# Reading a Nanobody Interface on an Immunity Protein 35 Domain

Let us begin with a single glutamate on the target. It sits on a helix, exposed and negatively charged, with lysines close by, and it asks any binder for hydrogen bonds rather than grease alone. Our target was an immunity protein 35 domain-containing protein from Chryseobacterium sp. Leaf405, and the binder was a nanobody. Every structure and every outcome here was computed by a prediction model; none was measured at the bench.

Target sequence: MLTDKEMLEIANKYIKELEQQTNMELEIPKDFVRKSYGNIYDYVGKNRRLAGNAPFLVENMTGKIVVFGTSEDDNYYIREYEAGRWPKISMKKS

Starting nanobody: DVQLVESGGGLVQPGGSLRLSCAASESHSLSGIMAWYRQGPGEQRELVAVIFTSGDTFYADSVKGRFTISRDNAKNMVYLLMSNLRPEDTAVYYCNRLTNDPWGQGTQVTVSS

Predicted complex (target, then binder):
């Protein structure tokens, strides 16, 4: 099971990847949500407001990153994840 | 329709080395965030190493300094070089994305004197 330090390390490396994709400077706030299955992080722009960013979970058993959506509040996605309904399986045929 | 195929496992003595390979079907690119996992006898599957699109890496503390994850985008391959192997490294090893993709069959690594 990954430690808080290891999960944060994965989270920071993921954010570094988002910085390169968006050409923005990003940071993870000190506050995060601890759950029995992992840690939920937010991220913000260092120098400007973001639009449309969503929190993400790092699972403590696998290090998998589960990105939540932006169309509902965070508690909705947490409930859907805990019920096994989030993330949605992408079934692409083309 | 096989998406991910792990290979390169085998029987090795303690202190030995192996290189595992992860290949995908032509419909599946390995250029994104990729990871190696392992599952020992009676254990849960655990993260071993991650390679990010940037080439940055993460290693579990139990393998840090002994294992190296790498990628060859031209060949659409991901590798795990395992050195200084120990009996506790005995497991089935899997590659997968850091998302919820189906698991392959894995490749067995057995470290035994």
């Amino acid at each position: 099971m990954l430690t808080d330090k290891e999960m944060l390390e994965i989270a920071n490396k993921y954010i570094k990847e988002l910085e390169q994709q968006t050409n923005m400077e990003l940071e993870i706030p000190k506050d995060f949500v601890r759950k029995s299955y992992g840690n939920i992080y937010d991220y913000v722009g260092k120098n400007r407001r973001l639009a449309g960013n969503a929190p993400f979970l790092v699972e403590n058993m696998t290090g998998k990153i589960v990105v939540f959506g932006t169309s509902e509040d965070d508690n909705y996605y947490i409930r859907e994840y805990e019920a096994g309904r989030w993330p949605k399986i992408s079934m692409k045929k083309s | 329709d096989v998406q991910l195929v792990e290979s390169g496992g085998g029987l090795v003595q303690p202190g030995g080395s192996l290189r595992l390979s992860c290949a995908a079907s032509e419909s599946h690119s390995l250029s994104g965030i990729m990871a190696w996992y392992r599952q020992g006898p009676g254990e849960q599957r655990e993260l071993v190493a991650v390679i990010f699109t940037s080439g940055d890496t993460f290693y579990a503390d139990s393998v840090k300094g002994r294992f190296t994850i790498s990628r060859d985008n031209a060949k659409n391959m991901v590798y795990l070089l395992m050195s200084n192997l120990r009996p506790e490294d005995t497991a089935v090893y899997y590659c997968n994305r850091l998302t919820n993709d189906p698991w392959g069959q894995g490749t067995q690594v057995t470290v035994s004197s």

Residues were numbered sequentially along each chain. That glutamate was the target's Glu17. In the starting design, the binder's Thr53 hydrogen-bonded to it and Ile33 lay against it. Nearby, the binder's Phe52 covered the target's Lys13 and Tyr14, Asp56 formed salt bridges with Lys13 and Lys16, and Phe58 settled among Leu2, Glu6, Glu9 and Ile10. Across the site, the binder's Leu98 met a target strand at Gly63, Lys64 and Ile65, pairing backbone to backbone with Ile65.

The starting design was our first current lead. Each variant was built on the current lead and compared with it.

## Variant 1: S54Y with N100G

The first changes fell in CDR2 and CDR3. The binder's Ser54 had only grazed the target's Glu17 and Gln20, and Asn100 had brushed Lys64 and Pro87. Predicted binding was improved, so both changes were carried forward. Tyr54 now lay across Glu17 and Gln20, and its backbone hydrogen-bonded to Glu17. The larger side chain probably helped by covering more of the helix, though N100G may have contributed.

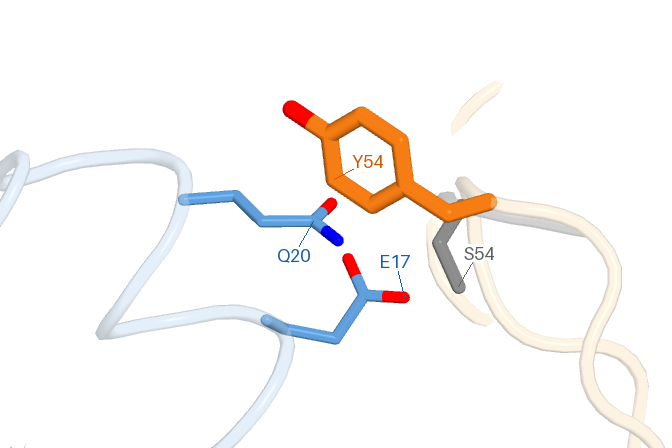
S54Y beside the target's Glu17 and Gln20, with the old side chain in gray, the new one in orange and the target's residues in blue. In every panel, a dashed line is a polar contact in that particular model; the text counts only contacts that most of the models share.

## Variant 2: T53V with T99Q

Next came the binder's Thr53, hydrogen-bonded to the target's Glu17 through both backbone and side chain, and Thr99, which rested on Ile65. Predicted affinity was unchanged, and the current lead stayed. Val53 kept the backbone bond but could not replace the side chain's, while Gln99 found no lasting partner. The surviving backbone bond may explain why so little was lost.

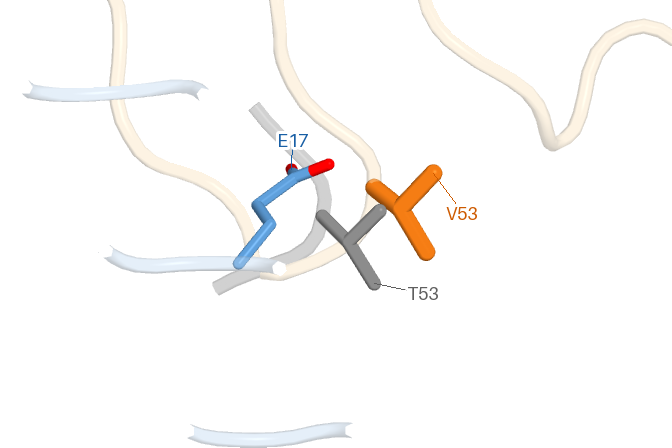
T53V beside the target's Glu17.

## Variant 3: I33D with F52H and T57V

Three binder residues changed together. Ile33 had lain against the target's Tyr14 and Glu17, Phe52 had covered Lys13 and Glu17, and Thr57 had given a backbone hydrogen bond to Lys13. The combination was predicted to be severely damaging and was dropped. The model could no longer place the binder with confidence, so there were no new contacts to read. Asp33 would have put a negative charge near Glu17, a likely source of repulsion, but the three effects could not be separated.

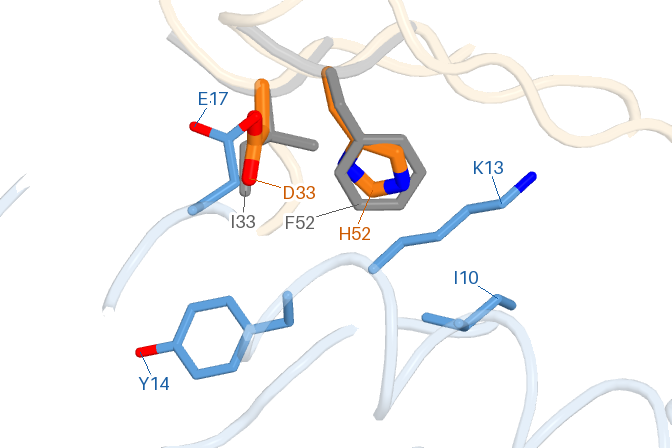
F52H and I33D laid onto the earlier design's pose, near the target's Ile10, Lys13, Tyr14 and Glu17.

## Variant 4: D56S with L98F

Here the binder's Asp56, paired with the target's Lys16 and resting on Lys13, became serine. Leu98, set against the target strand and backbone-paired with Ile65, became phenylalanine. This was a poorer predicted binder, and the current lead stayed. Ser56 hardly met Lys13, and the salt bridge was gone. Phe98 still covered Gly63, Lys64 and Ile65, but without the backbone pairing. Losing a charge pair probably hurt, with an unknown share owed to Phe98.

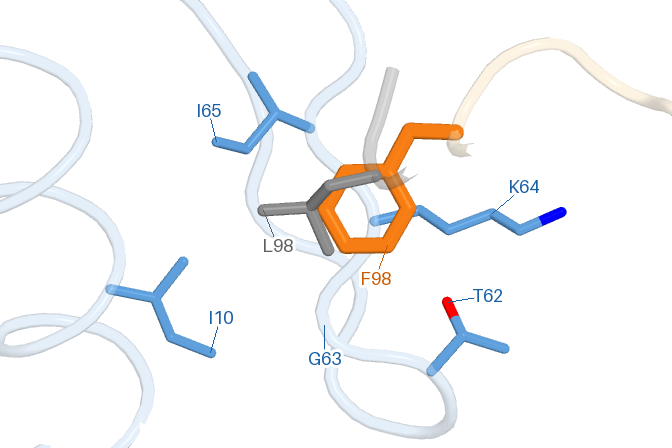
L98F near the target's Ile10, Thr62, Gly63, Lys64 and Ile65.

## Variant 5: T53N with Y54F

Both changes sat over the target's Glu17: the binder's Thr53 bonded to it, and Tyr54 covered it along with Gln20. The pair was predicted to be tolerated, with no real change in binding, and was not carried forward. Asn53 kept both hydrogen bonds, and Phe54 held the same contacts as Tyr54. The tyrosine's hydroxyl had made no hydrogen bond to the target, which probably explains why it could be spared.

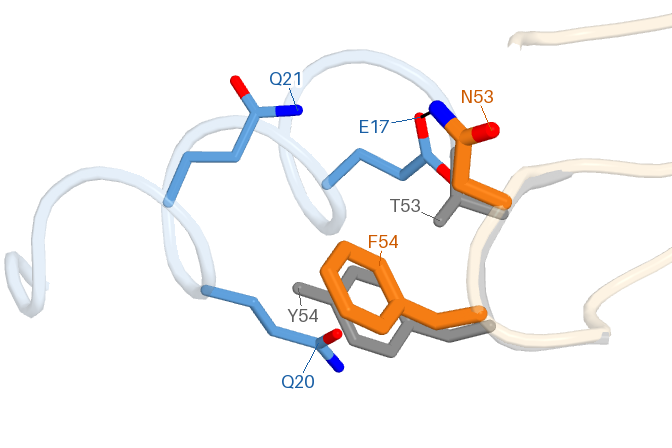
Y54F and T53N near the target's Glu17, Gln20 and Gln21.

## Variant 6: D56Y with G100Y

The binder's Asp56 again held its salt bridge to the target's Lys16, while Gly100 merely skimmed Lys64. With tyrosine at both positions, predicted binding held level, and the current lead stayed. Tyr56 gave up the charge pair but hydrogen-bonded to Glu9. Tyr100 reached Glu59, Lys64, Val66 and Pro87. These new contacts may have paid for the lost salt bridge.

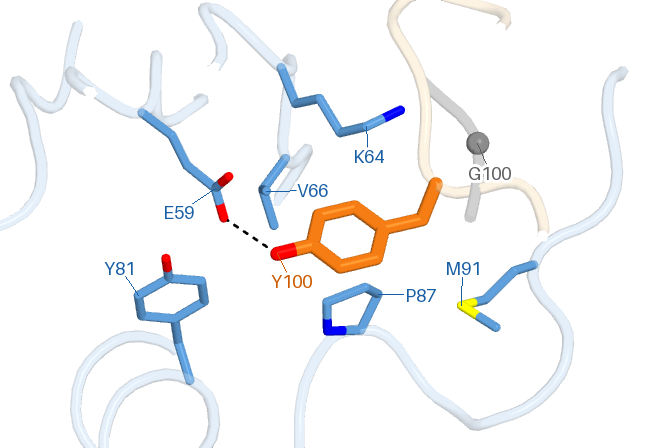
G100Y near the target's Glu59, Lys64, Val66, Tyr81, Pro87 and Met91.

## Variant 7: F52L with D56N

This variant changed the binder's Phe52, lying over the target's Lys13 and Glu17, and Asp56, the partner of Lys16. It was predicted to bind far more weakly and was set aside. No reliable pose emerged. Leu52 is greasy but has no aromatic ring, and the ring may be what this spot needs. Asn56, lacking a charge, could have added to the damage.

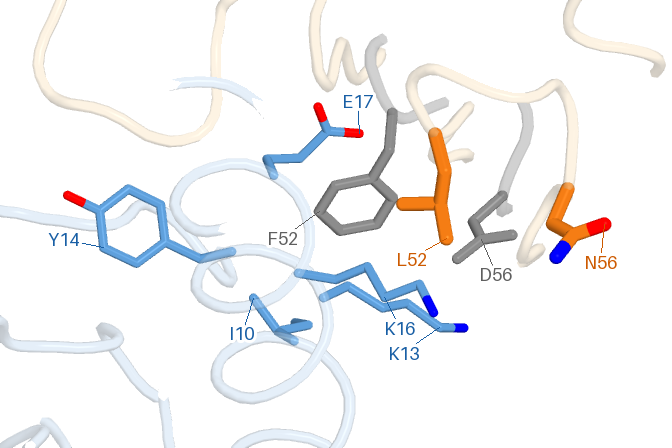
F52L and D56N near the target's Ile10, Lys13, Tyr14, Lys16 and Glu17.

## Variant 8: F52D with T99M

The binder's Phe52 was changed again, this time to an acid, while Thr99, resting on the target's Ile65, became methionine. Predicted affinity decreased sharply, and the current lead stayed. Again the model offered no dependable placement. An acid at position 52 would have sat near Glu17, where like charges repel, though T99M was never tested apart from it.

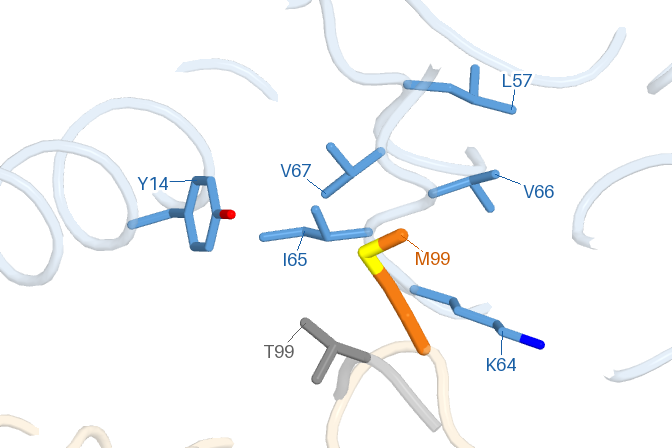
T99M laid onto the earlier design's pose, near the target's Tyr14, Leu57, Lys64, Ile65, Val66 and Val67.

## Variant 9: T53N with Y54T

We returned to the pair above the target's Glu17. The binder's Thr53 bonded to that glutamate, and Tyr54 lay over it and Gln20. This was a better predicted binder, and both changes entered the current lead. Asn53 kept its hydrogen bonds, while Thr54 touched Lys16, Glu17 and Gln20. Variant 5 had carried the same T53N with phenylalanine at 54 and gained nothing, so the difference lay with Thr54. A compact, polar side chain may suit this charged patch.

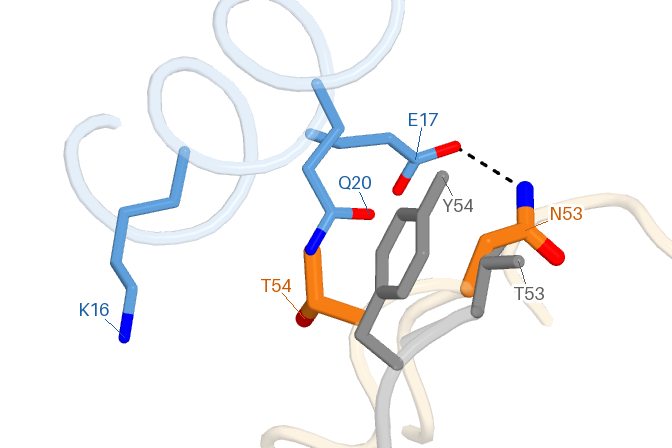
Y54T and T53N near the target's Lys16, Glu17 and Gln20.

## Variant 10: N53T with N96E

Now the binder's Asn53, bonded to the target's Glu17, reverted to threonine, and Asn96, which had no steady contact, became glutamate. Predicted binding was essentially unchanged, so neither change was kept. Glu96 formed a salt bridge with the target's Lys64, but Thr53 lost its backbone bond to Glu17 and Ile33 lost touch with Tyr14. The gain in charge pairing was possibly offset by those losses.

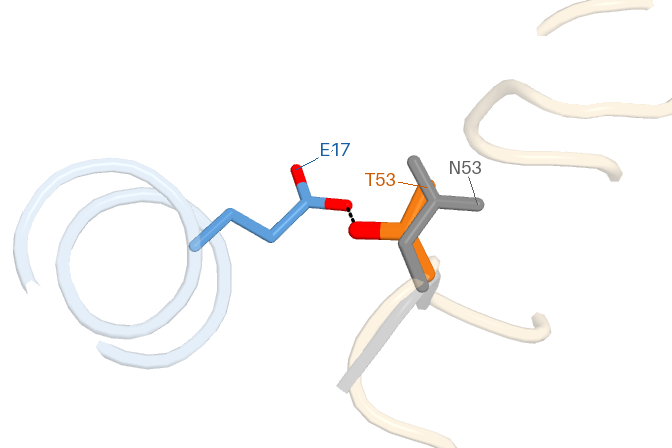
N53T beside the target's Glu17.

## Variant 11: T54Y with N96E

The same N96E came with another change: the binder's Thr54, touching the target's Lys16, Glu17 and Gln20, became tyrosine. The result was on a par with the current lead, which stayed. Glu96 again paired with Lys64, and Tyr54 hydrogen-bonded to the backbone of Lys13. Meanwhile Phe52 drew away from Ile10, and Leu98 from Gly63. Gains and losses may simply have balanced.

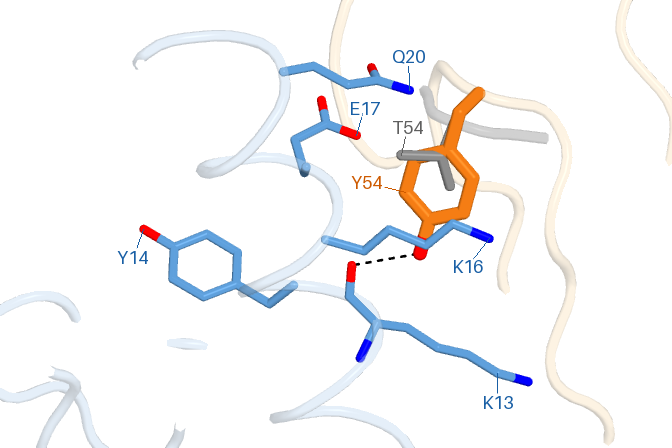
T54Y near the target's Lys13, Tyr14, Lys16, Glu17 and Gln20.

## Variant 12: F52I with T54D and L98T

Three contact residues changed at once: the binder's Phe52, over the target's Ile10, Lys13 and Tyr14; Thr54, over Lys16, Glu17 and Gln20; and Leu98, on the strand at Gly63, Lys64 and Ile65. Together they were predicted to be highly damaging and were rejected. No trustworthy pose remained. Thr98 offers less greasy surface than leucine, one plausible cause among three.

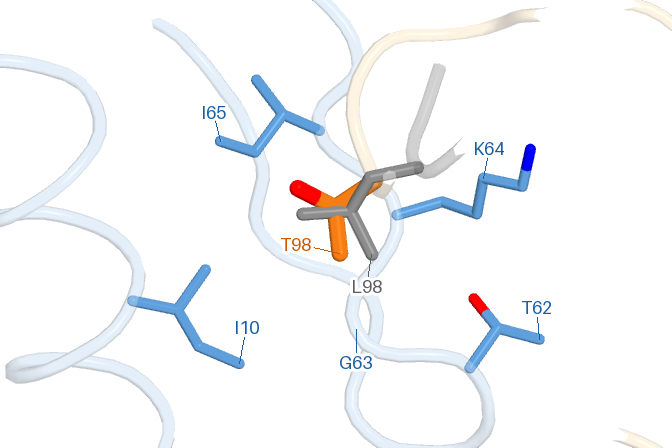
L98T near the target's Ile10, Thr62, Gly63, Lys64 and Ile65.

## Variant 13: F58L with T99L

The binder's Phe58 had filled the space among the target's Leu2, Glu6, Glu9 and Ile10; Thr99 had only skimmed Lys64 and Ile65. Changing both to leucine made a much poorer predicted binder, and the current lead stayed. The pose was lost. Since Phe58 had the richer contacts, its missing ring is the likelier cause, but the variant did not prove it.

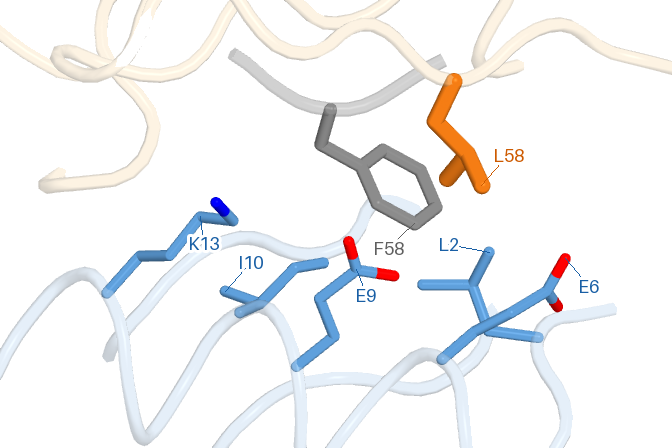
F58L near the target's Leu2, Glu6, Glu9, Ile10 and Lys13.

## Variant 14: I33P with N53T and N96E

This repeated variant 10's two changes and added a third: the binder's Ile33, against the target's Tyr14 and Glu17, became proline. Asn53 was bonded to Glu17, and Asn96 was idle. The trio was predicted to bind more tightly, and all three changes were carried forward. Pro33 touched only Glu17, Thr53 held both hydrogen bonds, and Glu96 paired with Lys64. Because variant 10 had gained nothing, I33P made the difference in this setting. Its contacts don't explain why; proline's rigidity may have steadied the loop.

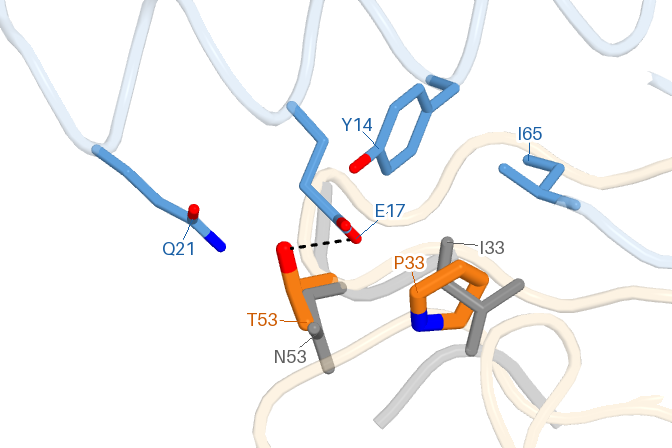
N53T and I33P near the target's Tyr14, Glu17, Gln21 and Ile65.

## Variant 15: F52E with F58L

Both CDR2 aromatics changed: the binder's Phe52, over the target's Ile10, Lys13 and Tyr14, and Phe58, over Glu6, Glu9 and Ile10. Predicted binding was drastically reduced, and the current lead stayed. The model found no firm placement. Removing two rings from one greasy patch probably stripped away much of its grip.

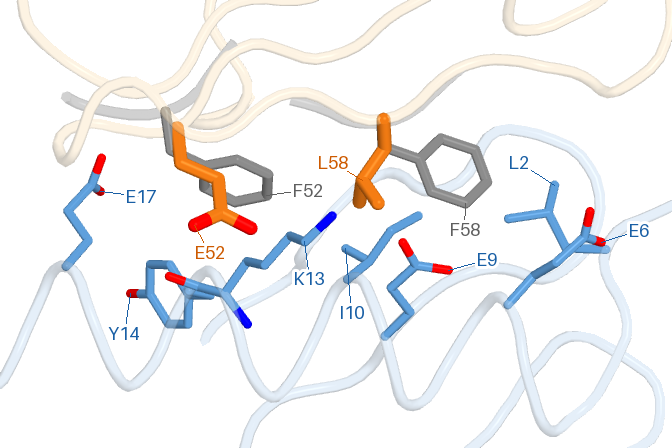
F52E and F58L laid onto the earlier design's pose, near the target's Leu2, Glu6, Glu9, Ile10, Lys13, Tyr14 and Glu17.

## Variant 16: F52E with T53N

The binder's Phe52 became glutamate once more, now beside T53N, which altered the residue bonded to the target's Glu17. The pair was predicted to be strongly damaging and was discarded, again without a credible pose. Asn53 had been accepted in earlier variants, so suspicion falls on Glu52, whose charge is a poor match for Ile10 and Tyr14.

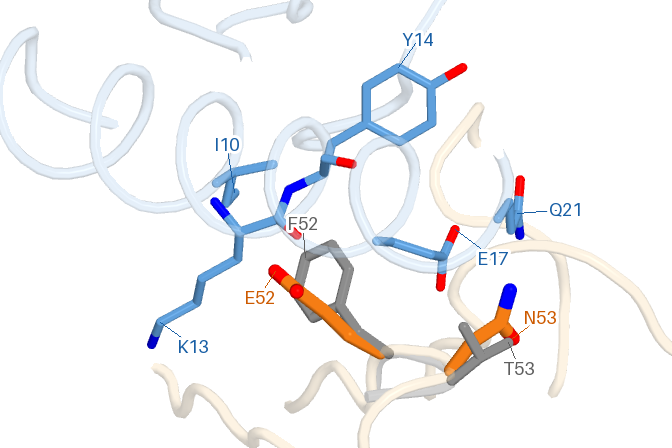
T53N and F52E laid onto the earlier design's pose, near the target's Ile10, Lys13, Tyr14, Glu17 and Gln21.

## Variant 17: T54V with L98F

Finally, the binder's Thr54, touching the target's Lys16, Glu17 and Gln20, became valine, and Leu98, paired with Ile65, became phenylalanine. Predicted affinity decreased by a wide margin, and the changes were not kept. Val54 met only Gln20. Phe98 touched more of the target, Ile10 included, yet its backbone pairing with Ile65 was gone, as in variant 4. Phenylalanine may be too bulky to allow that pairing.

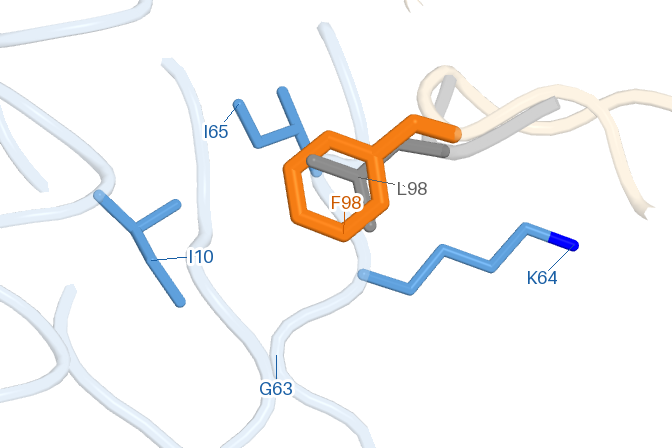
L98F near the target's Ile10, Gly63, Lys64 and Ile65.

## What This Target Wants from a Binder

The best design overall was the one from variant 14. It differed from the start by I33P, S54T, N96E and N100G, and was predicted to bind far more tightly.

Final nanobody: DVQLVESGGGLVQPGGSLRLSCAASESHSLSGPMAWYRQGPGEQRELVAVIFTTGDTFYADSVKGRFTISRDNAKNMVYLLMSNLRPEDTAVYYCERLTGDPWGQGTQVTVSS

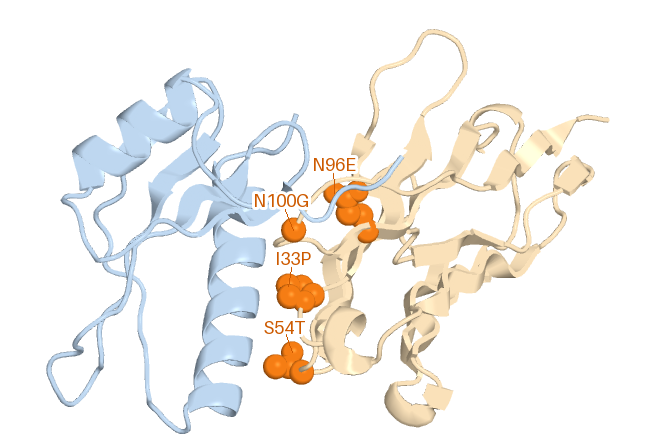
The whole final complex, with the target in pale blue, the binder in pale orange and the side chains that differ from the start as orange spheres.

The predictions favored aromatic side chains at the binder's 52 and 58, against the target's helices around Ile10. At 52, histidine, leucine, isoleucine, aspartate and glutamate all came with large losses; at 58, leucine did so twice. Every one of those variants carried other changes, so the blame is strong but shared.

Over the target's Glu17, position 53 was forgiving: threonine, asparagine and valine could all serve, each keeping a backbone bond in at least one variant. At 54, threonine outdid phenylalanine in the one clean comparison, while valine and aspartate appeared only in failing combinations. At 33, proline was favored over isoleucine, and an acid so near Glu17 looks unwise.

Opposite the target's lysines, acids made sense. Asp56 paired with Lys16, and serine there accompanied a loss, though tyrosine was tolerated with G100Y alongside. Glu96 paired with Lys64, yet that salt bridge brought no predicted gain without I33P.

On the target's strand, the predictions favored leucine at 98, backbone-paired with Ile65. Phenylalanine twice lost that pairing, and threonine fell within a failed trio. Position 100 accepted glycine or tyrosine. Above all, the predictions advise against trading the CDR2 aromatics for acids or smaller side chains, and against judging a change by added contact alone.